# Reshaping an antibody interface against a DUF4286 family protein

The antibody in this study covers a patch of helices, adjoining loops and a little strand on a DUF4286 family protein from unclassified Flavobacteriales. Every structure and binding outcome here is a prediction from modeled complexes, not a measurement.

Target sequence: MIIYNVTVTLNENIHSRWVEWIRHEHIPEVLSTRLFKKAVLSRIISDKELTYAIAYYAENSSKLESYKKNYSNQLRQKSFEKFGDSALSFRTELEFIDEFVI

Starting antibody Fv: VH: QVQLQQSAAELARPGASVKMSCKASGYTNNKYNMHWVKQRPGQGLEWIGYIHLSFGATEYNQNFKDKTTLTADKSSSTAYMQLNSLTSEDSAVYYCARDDDKTDLAYWGQGTLVTVSA VL: DIVLTQSPASLAVSLGQRATISCRASESVDSDFESYLNWFQQTPGQPPKLLIYGASKLASGVPARFSGSGSGTDFSLNIHPMEEDDTAMYFCQQDYDFPFTFGGGTKLEIK

Computed backbone of the complex, before any changes:
């Protein structure tokens, strides 16, 4: 399993619009590709910046590569058209190793 | 209720092309994948690929990549499959199948019969 | 490609008895959390119908006499009690990895 993590730093003036959009439009649209099992939205606790992390869980590398090849550019363009440089993102790919629960 | 209506049976000559359709009815935001599946008479099922109705993005089984072209018209909620350079091996029933929130091949069309004869 | 091997190819079962169909995958179809193995029924002249998804989860509107089990590479479909309407072809299918693949099918009949 691969975690495709998207970190987004926001300007304050678009914060509420971005959170509404990410929760109700963007994440559902990414999940509609059926290339990710789930998404986890988290906010970084910080006084200095307004930053969110979205962890998308792909079952295998083939599904993540399909997403990057076929969807990622279109979705990035849609985000840029709405928010421009007010929402800056970067991406990391993590191999899922294990989950520990009590 | 999701319903998938496929186009009528096709009779074609070797070397020709055919294009079939699959129209979804009901409530749709076009944010789903439409899959295509081949079944030759008395034989099993082969997954051809899919197209996302909203994005137009495709994924193909490598065995069908040069045989098939998947397209979609999201304004009419219709997916299309074109078969090229027909041979007798292409004589089959072709199904469309749609995902839901739980699985990939949840709803099926009635199938389109393609018959290739000299 | 993940090859799915079904057994038996044909099965005859008396009314009211148990029918069991096996599906073996050439490699695991599990993630760390779920199995990506589904079961379909096909009666002559009809499209396939989803019975079981996620190895063991019953699809909407499917009778409880159908059940699925297994994990990793070994899966089973059970029908108990066997009824006349259950005469059909049965296919396993994996949606773990591309390309998606189907088993060769099992013909189930009343004995």
């Amino acid at each position: 399993m691969i975690i495709y993590n998207v970190t987004v730093t926001l300007n304050e003036n678009i914060h509420s619009r971005w959170v509404e959009w990410i929760r109700h439009e963007h994440i559902p649209e990414v999940l509609s590709t059926r290339l990710f099992k789930k998404a986890v939205l988290s906010r970084i606790i910080s006084d200095k910046e307004l930053t969110y992390a979205i962890a998308y869980y792909a079952e295998n590398s083939s599904k993540l590569e399909s997403y990057k090849k076929n969807y990622s550019n279109q979705l990035r363009q849609k985000s840029f058209e709405k928010f421009g440089d007010s929402a800056l993102s970067f991406r990391t790919e993590l191999e899922f190793i294990d989950e520990f629960v009590i | 209720q999701v319903q998938l209506q496929q186009s009528a049976a096709e009779l074609a000559r070797p070397g020709a092309s055919v294009k079939m359709s699959c129209k979804a009815s009901g409530y749709t935001n076009n944010k789903y994948n439409m899959h295509w599946v081949k079944q030759r008479p008395g034989q099993g099922l082969e997954w051809i690929g899919y197209i996302h109705l909203s994005f137009g993005a495709t994924e193909y089984n490598q065995n069908f990549k040069d045989k098939t072209t998947l397209t979609a018209d999201k304004s009419s909620s219709t997916a299309y499959m074109q078969l090229n350079s027909l041979t007798s091996e292409d004589s089959a029933v072709y199904y469309c199948a749609r995902d839901d929130d739980k699985t990939d091949l949840a709803y099926w069309g009635q199938g389109t019969l393609v018959t290739v004869s000299a | 490609d993940i090859v799915l091997t079904q057994s038996p190819a044909s099965l005859a079962v008396s009314l009211g008895q148990r029918a069991t169909i096996s599906c073996r995958a050439s490699e695991s179809v599990d993630s760390d959390f779920e199995s990506y193995l589904n079961w379909f029924q096909q009666t002559p002249g009809q499209p396939p119908k989803l019975l079981i998804y996620g190895a063991s989860k019953l699809a909407s509107g499917v009778p409880a006499r159908f059940s699925g089990s297994g994990s990793g590479t070994d899966f089973s479909l059970n029908i108990h009690p066997m009824e006349e309407d259950d005469t059909a072809m049965y296919f396993c299918q994996q949606d773990y990895d591309f390309p998606f693949t189907f088993g060769g099918g099992t013909k189930l009949e009343i004995k």

Numbering is sequential along each chain. Antibody residues are marked HC (heavy chain) or LC (light chain), and unmarked residues belong to the target.

At the outset, CDR-H1 and CDR-H2 meet the helical surface around T33 and Y71, while the acidic CDR-H3 faces the loop residue R34. CDR-L1 lies over M1, K37 and E59, and CDR-L3 reaches L35, N60, S62 and K63. Each mutant is compared with the parent, the top-ranked design at that point.

## 1. HC K102→E

With HC K102→E in CDR-H3, predicted affinity rises. Both lysine and glutamate only graze R34, so no new bond explains the gain. Removing a positive charge near the arginine may ease repulsion. This mutant becomes the parent.

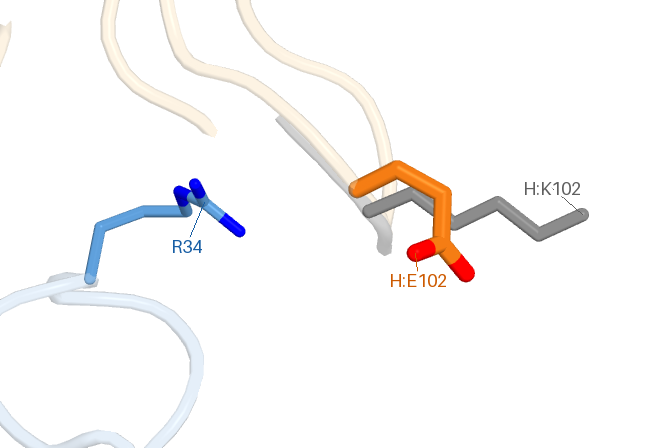
HC K102→E near R34, with the old side chain in gray, the new one in orange and target residues in blue. Here and below, any dashes link polar atoms that lie close in one sampled model; the description keeps to bonds found in a majority of the models.

## 2. LC F33→Y and LC D95→S

Together, LC F33→Y and LC D95→S score level with the parent, which is kept. In CDR-L1, the tyrosine trades packing against M1 and K37 for a hydrogen bond to E99. In CDR-L3, the serine preserves a backbone hydrogen bond to K63. The heavy chain gains packing against T33 but loses hydrogen bonds to S32 and T33 and a salt bridge to R34, so gains and losses may cancel.

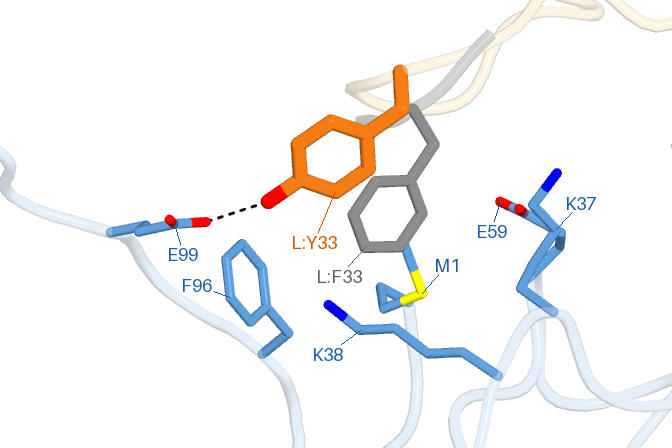
LC F33→Y with M1, K37, E59, F96 and E99.

## 3. HC Y50→F and HC E102→F

The pairing of HC Y50→F and HC E102→F is predicted to be severely damaging. In the parent, HC Y50 of CDR-H2 only skirts T33, L35, S66 and Y71, and HC E102 is equally marginal at R34. The mutant cannot be placed reliably on the target, and such slight contacts do not explain why.

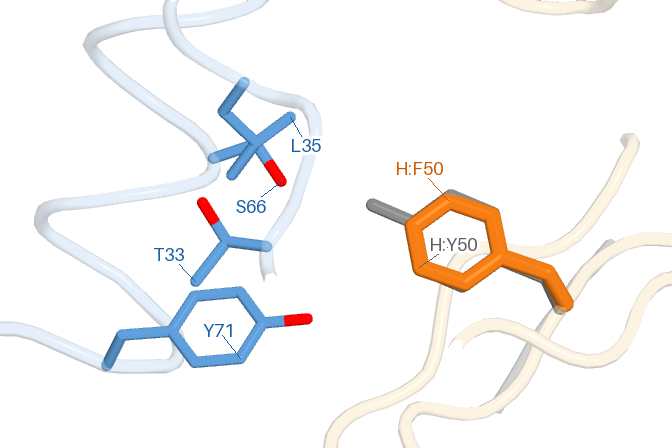
HC Y50→F with T33, L35, S66 and Y71.

## 4. HC N33→Y, LC D32→N and LC D97→N

Combining HC N33→Y, LC D32→N and LC D97→N scores far below the parent. The original residues hydrogen-bond to the T33 backbone, rest against F96 and hydrogen-bond to S62, respectively. No dependable binding geometry emerges for the mutant. A bulky ring in CDR-H1 could crowd T33, but the mutations cannot be judged separately.

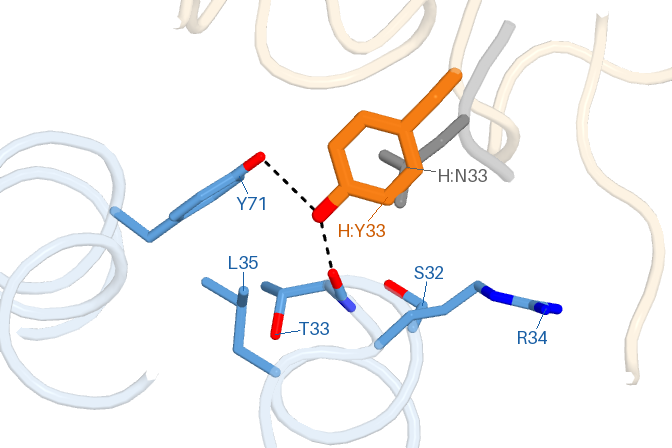
HC N33→Y with S32, T33, R34, L35 and Y71.

## 5. HC F55→N and LC Y36→W

Predicted affinity falls sharply with HC F55→N and LC Y36→W. The CDR-H2 phenylalanine nestles among E29, Y71, Q74 and L75, whereas the small, polar asparagine retains only Y71. In CDR-L1, tryptophan still lies against E59 but loses the tyrosine's hydrogen bond. Reduced nonpolar burial at HC 55 is a plausible cause, though either mutation could contribute.

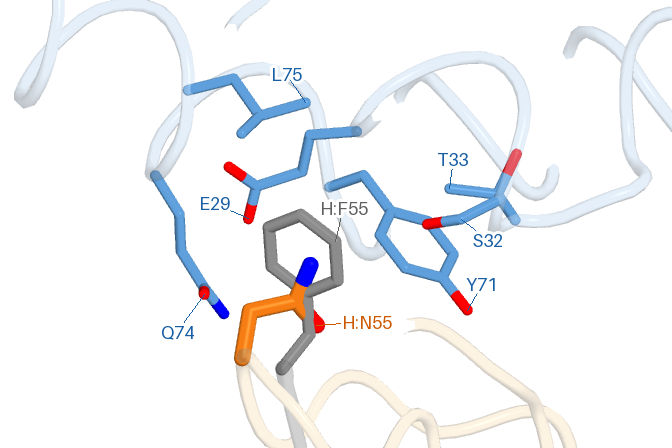
HC F55→N with E29, T33, Y71, Q74 and L75.

## 6. HC D99→I and HC D100→P

The CDR-H3 mutant with HC D99→I and HC D100→P is far inferior by the score. HC D99 normally leans against R34, and HC D100 bonds to it through the backbone. The mutant's placement is uncertain. It removes negative charge beside the arginine, and proline, which restricts the backbone and lacks an amide hydrogen, may also distort the loop.

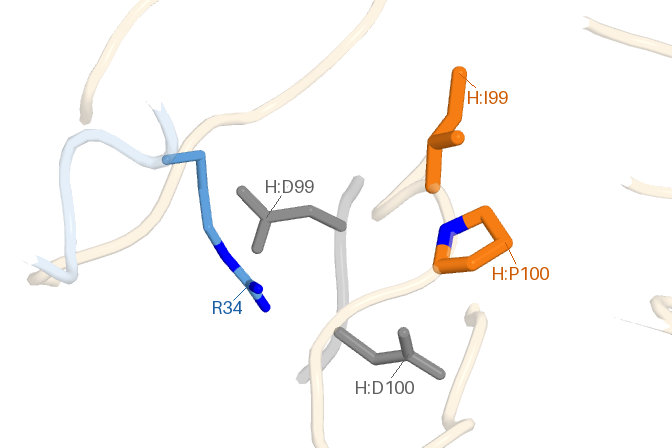
HC D99→I and HC D100→P beside R34.

## 7. HC F55→L

HC F55→L is predicted to be tolerated, with no clear gain, so the parent stays. Leucine gives up L75 but keeps E29, Y71 and Q74, and its backbone now hydrogen-bonds to Q74. LC S31 also settles against E59. An aliphatic side chain seems able to stand in for the ring.

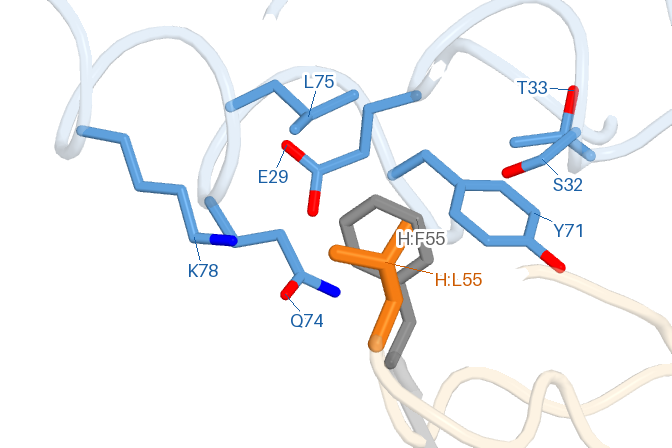
HC F55→L with E29, Y71, Q74, L75 and K78.

## 8. HC D99→S, HC D104→P and LC Y96→R

With HC D99→S, HC D104→P and LC Y96→R, predicted affinity falls steeply. In the parent, HC D99 contacts R34, HC D104 forms a salt bridge with it, and the LC Y96 backbone in CDR-L3 bonds to N60. The mutant yields no trustworthy complex. Stripping acids from around R34 while adding a positive charge near K63 may spoil the electrostatic match.

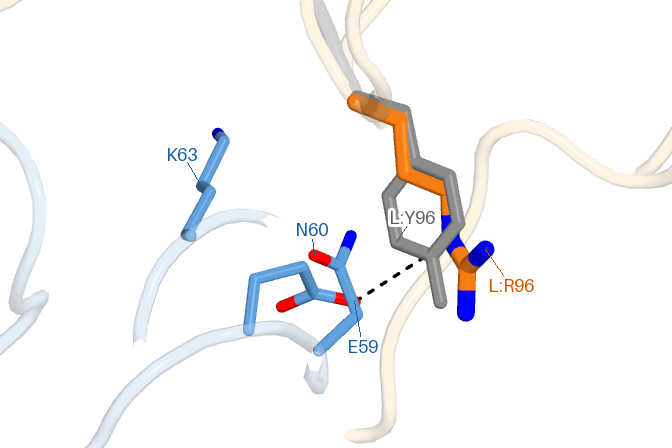
LC Y96→R with E59, N60 and K63.

## 9. LC D32→N and LC Y36→I

The CDR-L1 mutations LC D32→N and LC Y36→I are predicted to be advantageous together. The asparagine keeps contact with F96 and adds M1. The isoleucine stays against E59, although the hydrogen bonds to E59 from both LC Y36 and LC S31 disappear. Those bonds appear dispensable, perhaps because water serves an exposed glutamate just as well. Both mutations pass into the new parent.

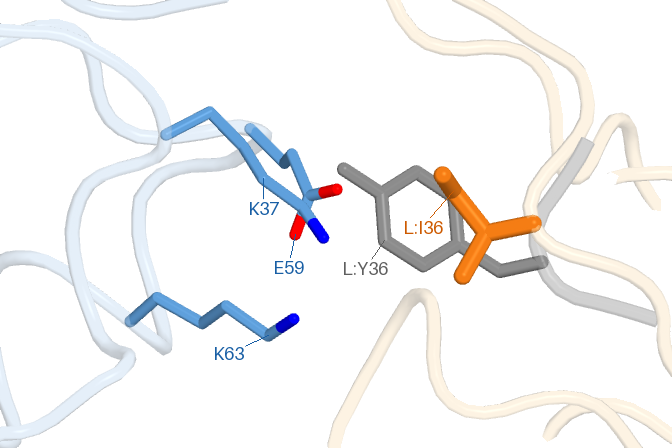
LC Y36→I with K37, E59 and K63.

## 10. HC N33→D

On its own, HC N33→D scores below the parent. The CDR-H1 hydrogen bond to the T33 backbone is lost, as is the one from HC H52 to S32, and the aspartate merely brushes T33 and R34. Asparagine can donate a hydrogen bond to a backbone carbonyl, while the similarly sized aspartate cannot, which may explain the drop.

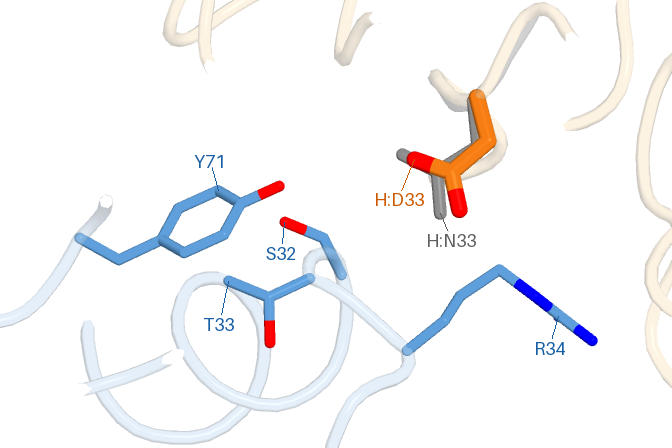
HC N33→D with S32, T33, R34 and Y71.

## 11. HC A57→G, LC S31→V and LC I36→D

Predicted affinity rises with HC A57→G, LC S31→V and LC I36→D. In CDR-L1, valine turns glancing contacts with M1 and E59 into real packing. The aspartate forms a salt bridge with K37, despite sitting near the like-charged E59. In CDR-H2, glycine gives up most of alanine's contact with N70 and Y71.

Elsewhere, HC E59 exchanges a hydrogen bond to N70 for a salt bridge to K69, the HC F55 backbone bonds to Q74, and HC D104 moves against R34. HC D99 loses a salt bridge to R34, and LC N32 leaves F96. No single mutation can be credited, and all three enter the parent.

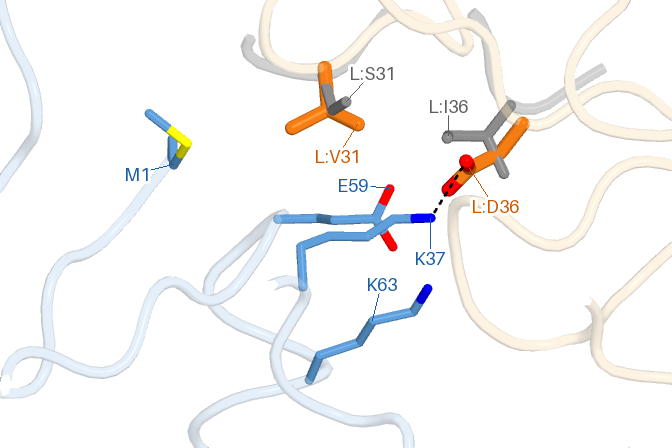
LC I36→D and LC S31→V with M1, K37, E59 and K63.

## 12. HC T58→A, HC T103→Y and LC D36→Y

The combination of HC T58→A, HC T103→Y and LC D36→Y scores far below the parent. HC 58 keeps its backbone bond to N70, and HC 103 remains at the fringe of R34. The restored tyrosine regains its packing and hydrogen bond with E59 but forfeits the K37 salt bridge, which LC E34 takes over. LC D97 gains a bond to N60, while HC D104 loses packing against R34. These exchanges do not readily explain so large a drop.

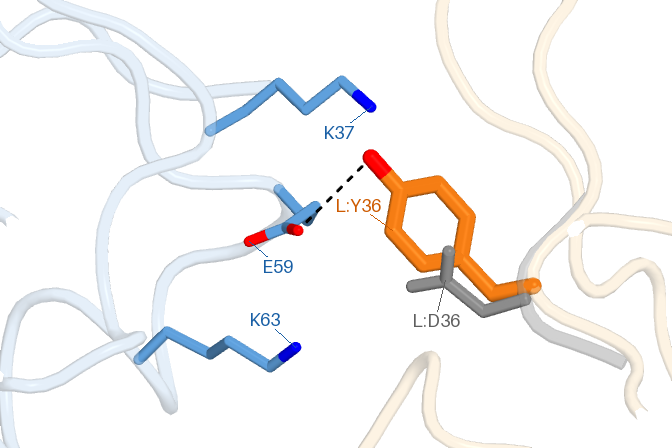
LC D36→Y with K37, E59 and K63.

## 13. HC F55→L

In the current parent, HC F55→L is superior by the score and is carried forward. Leucine again releases L75 while holding E29, Y71 and Q74, and this time HC H52 gains packing against T33. The same mutation was neutral in mutant 7, so its value seems to depend on the background, possibly including the nearby HC G57.

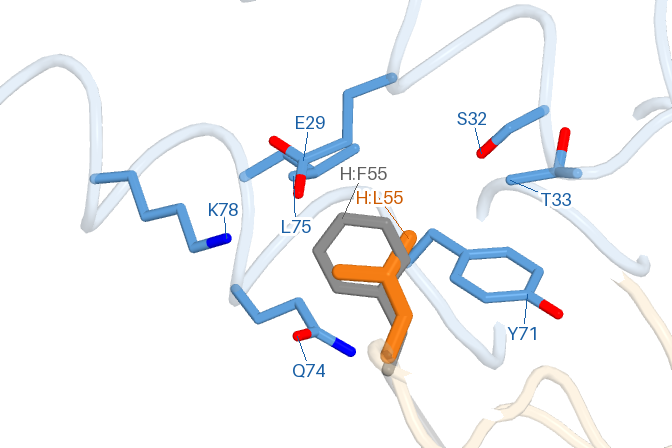
HC F55→L with E29, T33, Y71, Q74 and L75.

## 14. HC D99→N, HC D104→G and LC Y96→K

Predicted affinity falls with HC D99→N, HC D104→G and LC Y96→K. Asparagine preserves contact with R34, but glycine cannot form the salt bridge. Lysine retains the backbone bonds to N60 and K63 while losing the tyrosine's packing against E59, and LC D97 lets go of S62. As in mutant 8, fewer acids and an added base probably suit this positive surface poorly.

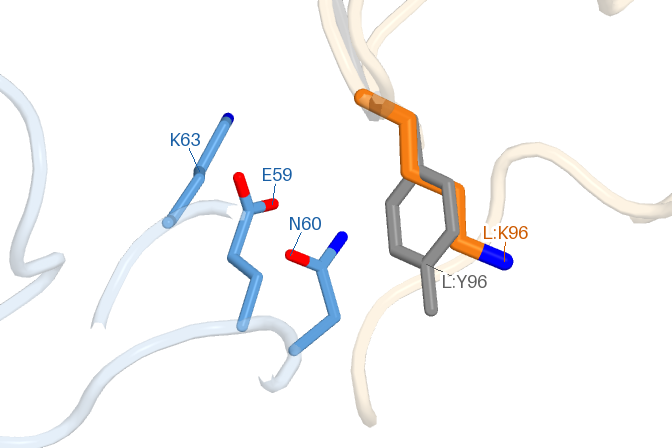
LC Y96→K with E59, N60 and K63.

## 15. HC L55→W

HC L55→W is predicted to be highly damaging. Tryptophan keeps Y71 and Q74 and reaches L75 and K78, but leaves E29, which HC K31 now touches. HC H52 loses its packing against T33. The large ring may displace CDR-H2, a reminder that touching more residues need not mean a better fit.

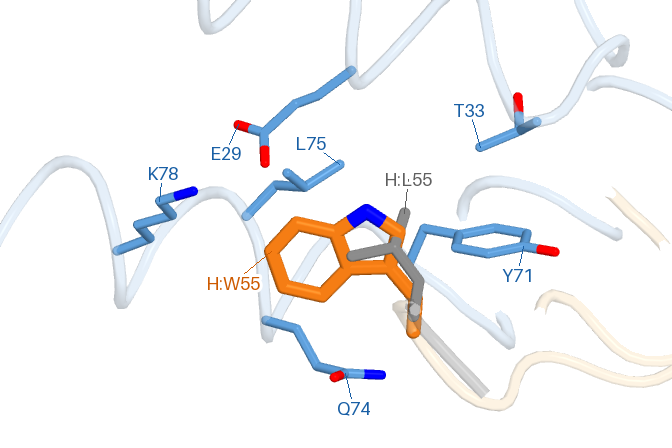
HC L55→W with E29, Y71, Q74, L75 and K78.

## 16. HC N33→F

HC N33→F is markedly inferior by the score. The ring presses against T33 and R34, and HC D99 gains a salt bridge to R34. However, the hydrogen bond to the T33 backbone vanishes, along with HC H52's packing against T33. Like aspartate, phenylalanine has no side-chain donor, and it may bury that backbone without a partner.

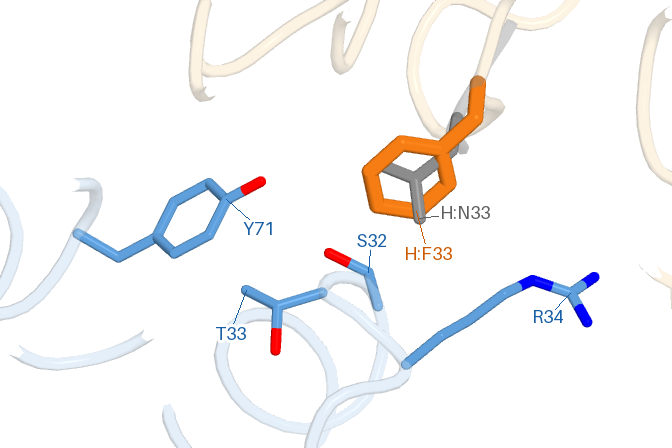
HC N33→F with S32, T33, R34 and Y71.

## 17. HC G57→A, HC D99→K and LC F98→Y

With HC G57→A, HC D99→K and LC F98→Y, predicted affinity falls drastically. The parent's glycine lightly touches N70 and Y71, its aspartate meets R34, and its CDR-L3 phenylalanine rests against L35 and K63. The modeling finds no convincing arrangement for the mutant. A lysine facing R34 is a likely suspect, although a hydroxyl beside the nonpolar L35 could also be costly.

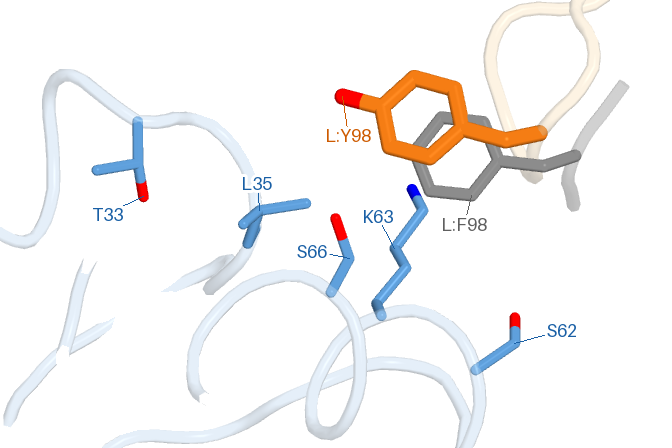
LC F98→Y with T33, L35, S62, K63 and S66.

## 18. HC E102→W

HC E102→W leaves predicted affinity essentially unchanged, and the parent is retained. Tryptophan, like glutamate, makes little contact with R34, and the only addition is a bond from HC N30 to the P28 backbone. This suggests that the gain in mutant 1 came from losing the lysine more than from adding an acid.

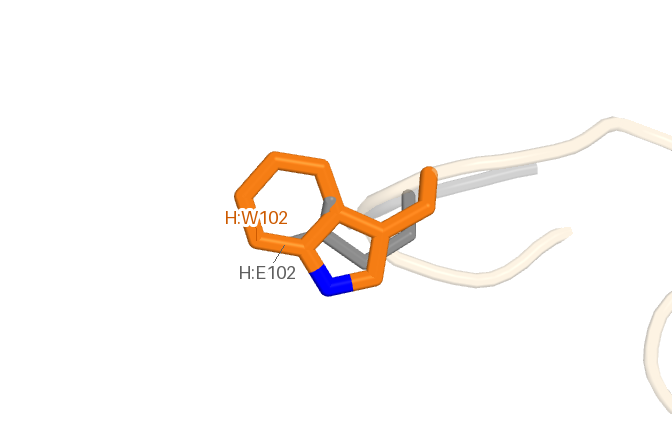
HC E102→W, with no target residue close enough to be drawn.

## The resulting antibody

The best design is mutant 13, which scores far above the starting antibody and has a confidently predicted interface. It carries HC F55→L, HC A57→G, HC K102→E, LC S31→V, LC D32→N and LC Y36→D.

Final sequence: VH: QVQLQQSAAELARPGASVKMSCKASGYTNNKYNMHWVKQRPGQGLEWIGYIHLSLGGTEYNQNFKDKTTLTADKSSSTAYMQLNSLTSEDSAVYYCARDDDETDLAYWGQGTLVTVSA VL: DIVLTQSPASLAVSLGQRATISCRASESVDVNFESDLNWFQQTPGQPPKLLIYGASKLASGVPARFSGSGSGTDFSLNIHPMEEDDTAMYFCQQDYDFPFTFGGGTKLEIK

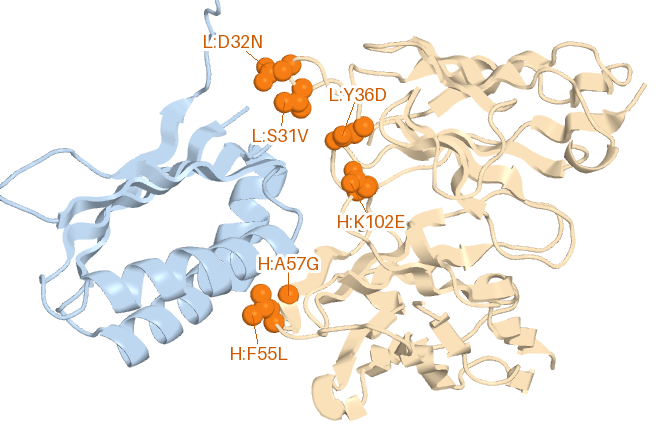
The final complex, with the target in pale blue, the antibody in pale orange and side chains that differ from the start as orange spheres.

## What this target wants

On the helical surface, the predictions favor asparagine at HC 33 to bond with the T33 backbone, alongside HC H52 at S32. They prefer a medium-sized nonpolar residue at HC 55 against E29, Y71 and Q74, with leucine matching or beating phenylalanine. Aspartate or phenylalanine at HC 33 and tryptophan at HC 55 are best avoided.

Around R34, they favor an acidic CDR-H3, with HC D99 in contact, HC D104 forming the salt bridge, and the backbones of HC D100 and HC D101 supplying hydrogen bonds. Every mutant that replaced HC D99 scores lower, though each carried other mutations. The peripheral HC 102 accepts glutamate or tryptophan, while lysine is disfavored.

Elsewhere, the favored design pairs acids with target lysines, HC E59 with K69 and LC D36 with K37. It sets LC V31 and LC Y96 against E59, LC N32 against M1, and LC F98 against L35 and K63, while CDR-L3 hydrogen-bonds to N60, S62 and K63. Support for these choices comes from combined mutations and modeled contacts. With the same caveat, the predictions discourage prolines in CDR-H3 and added positive charge near R34 or K63.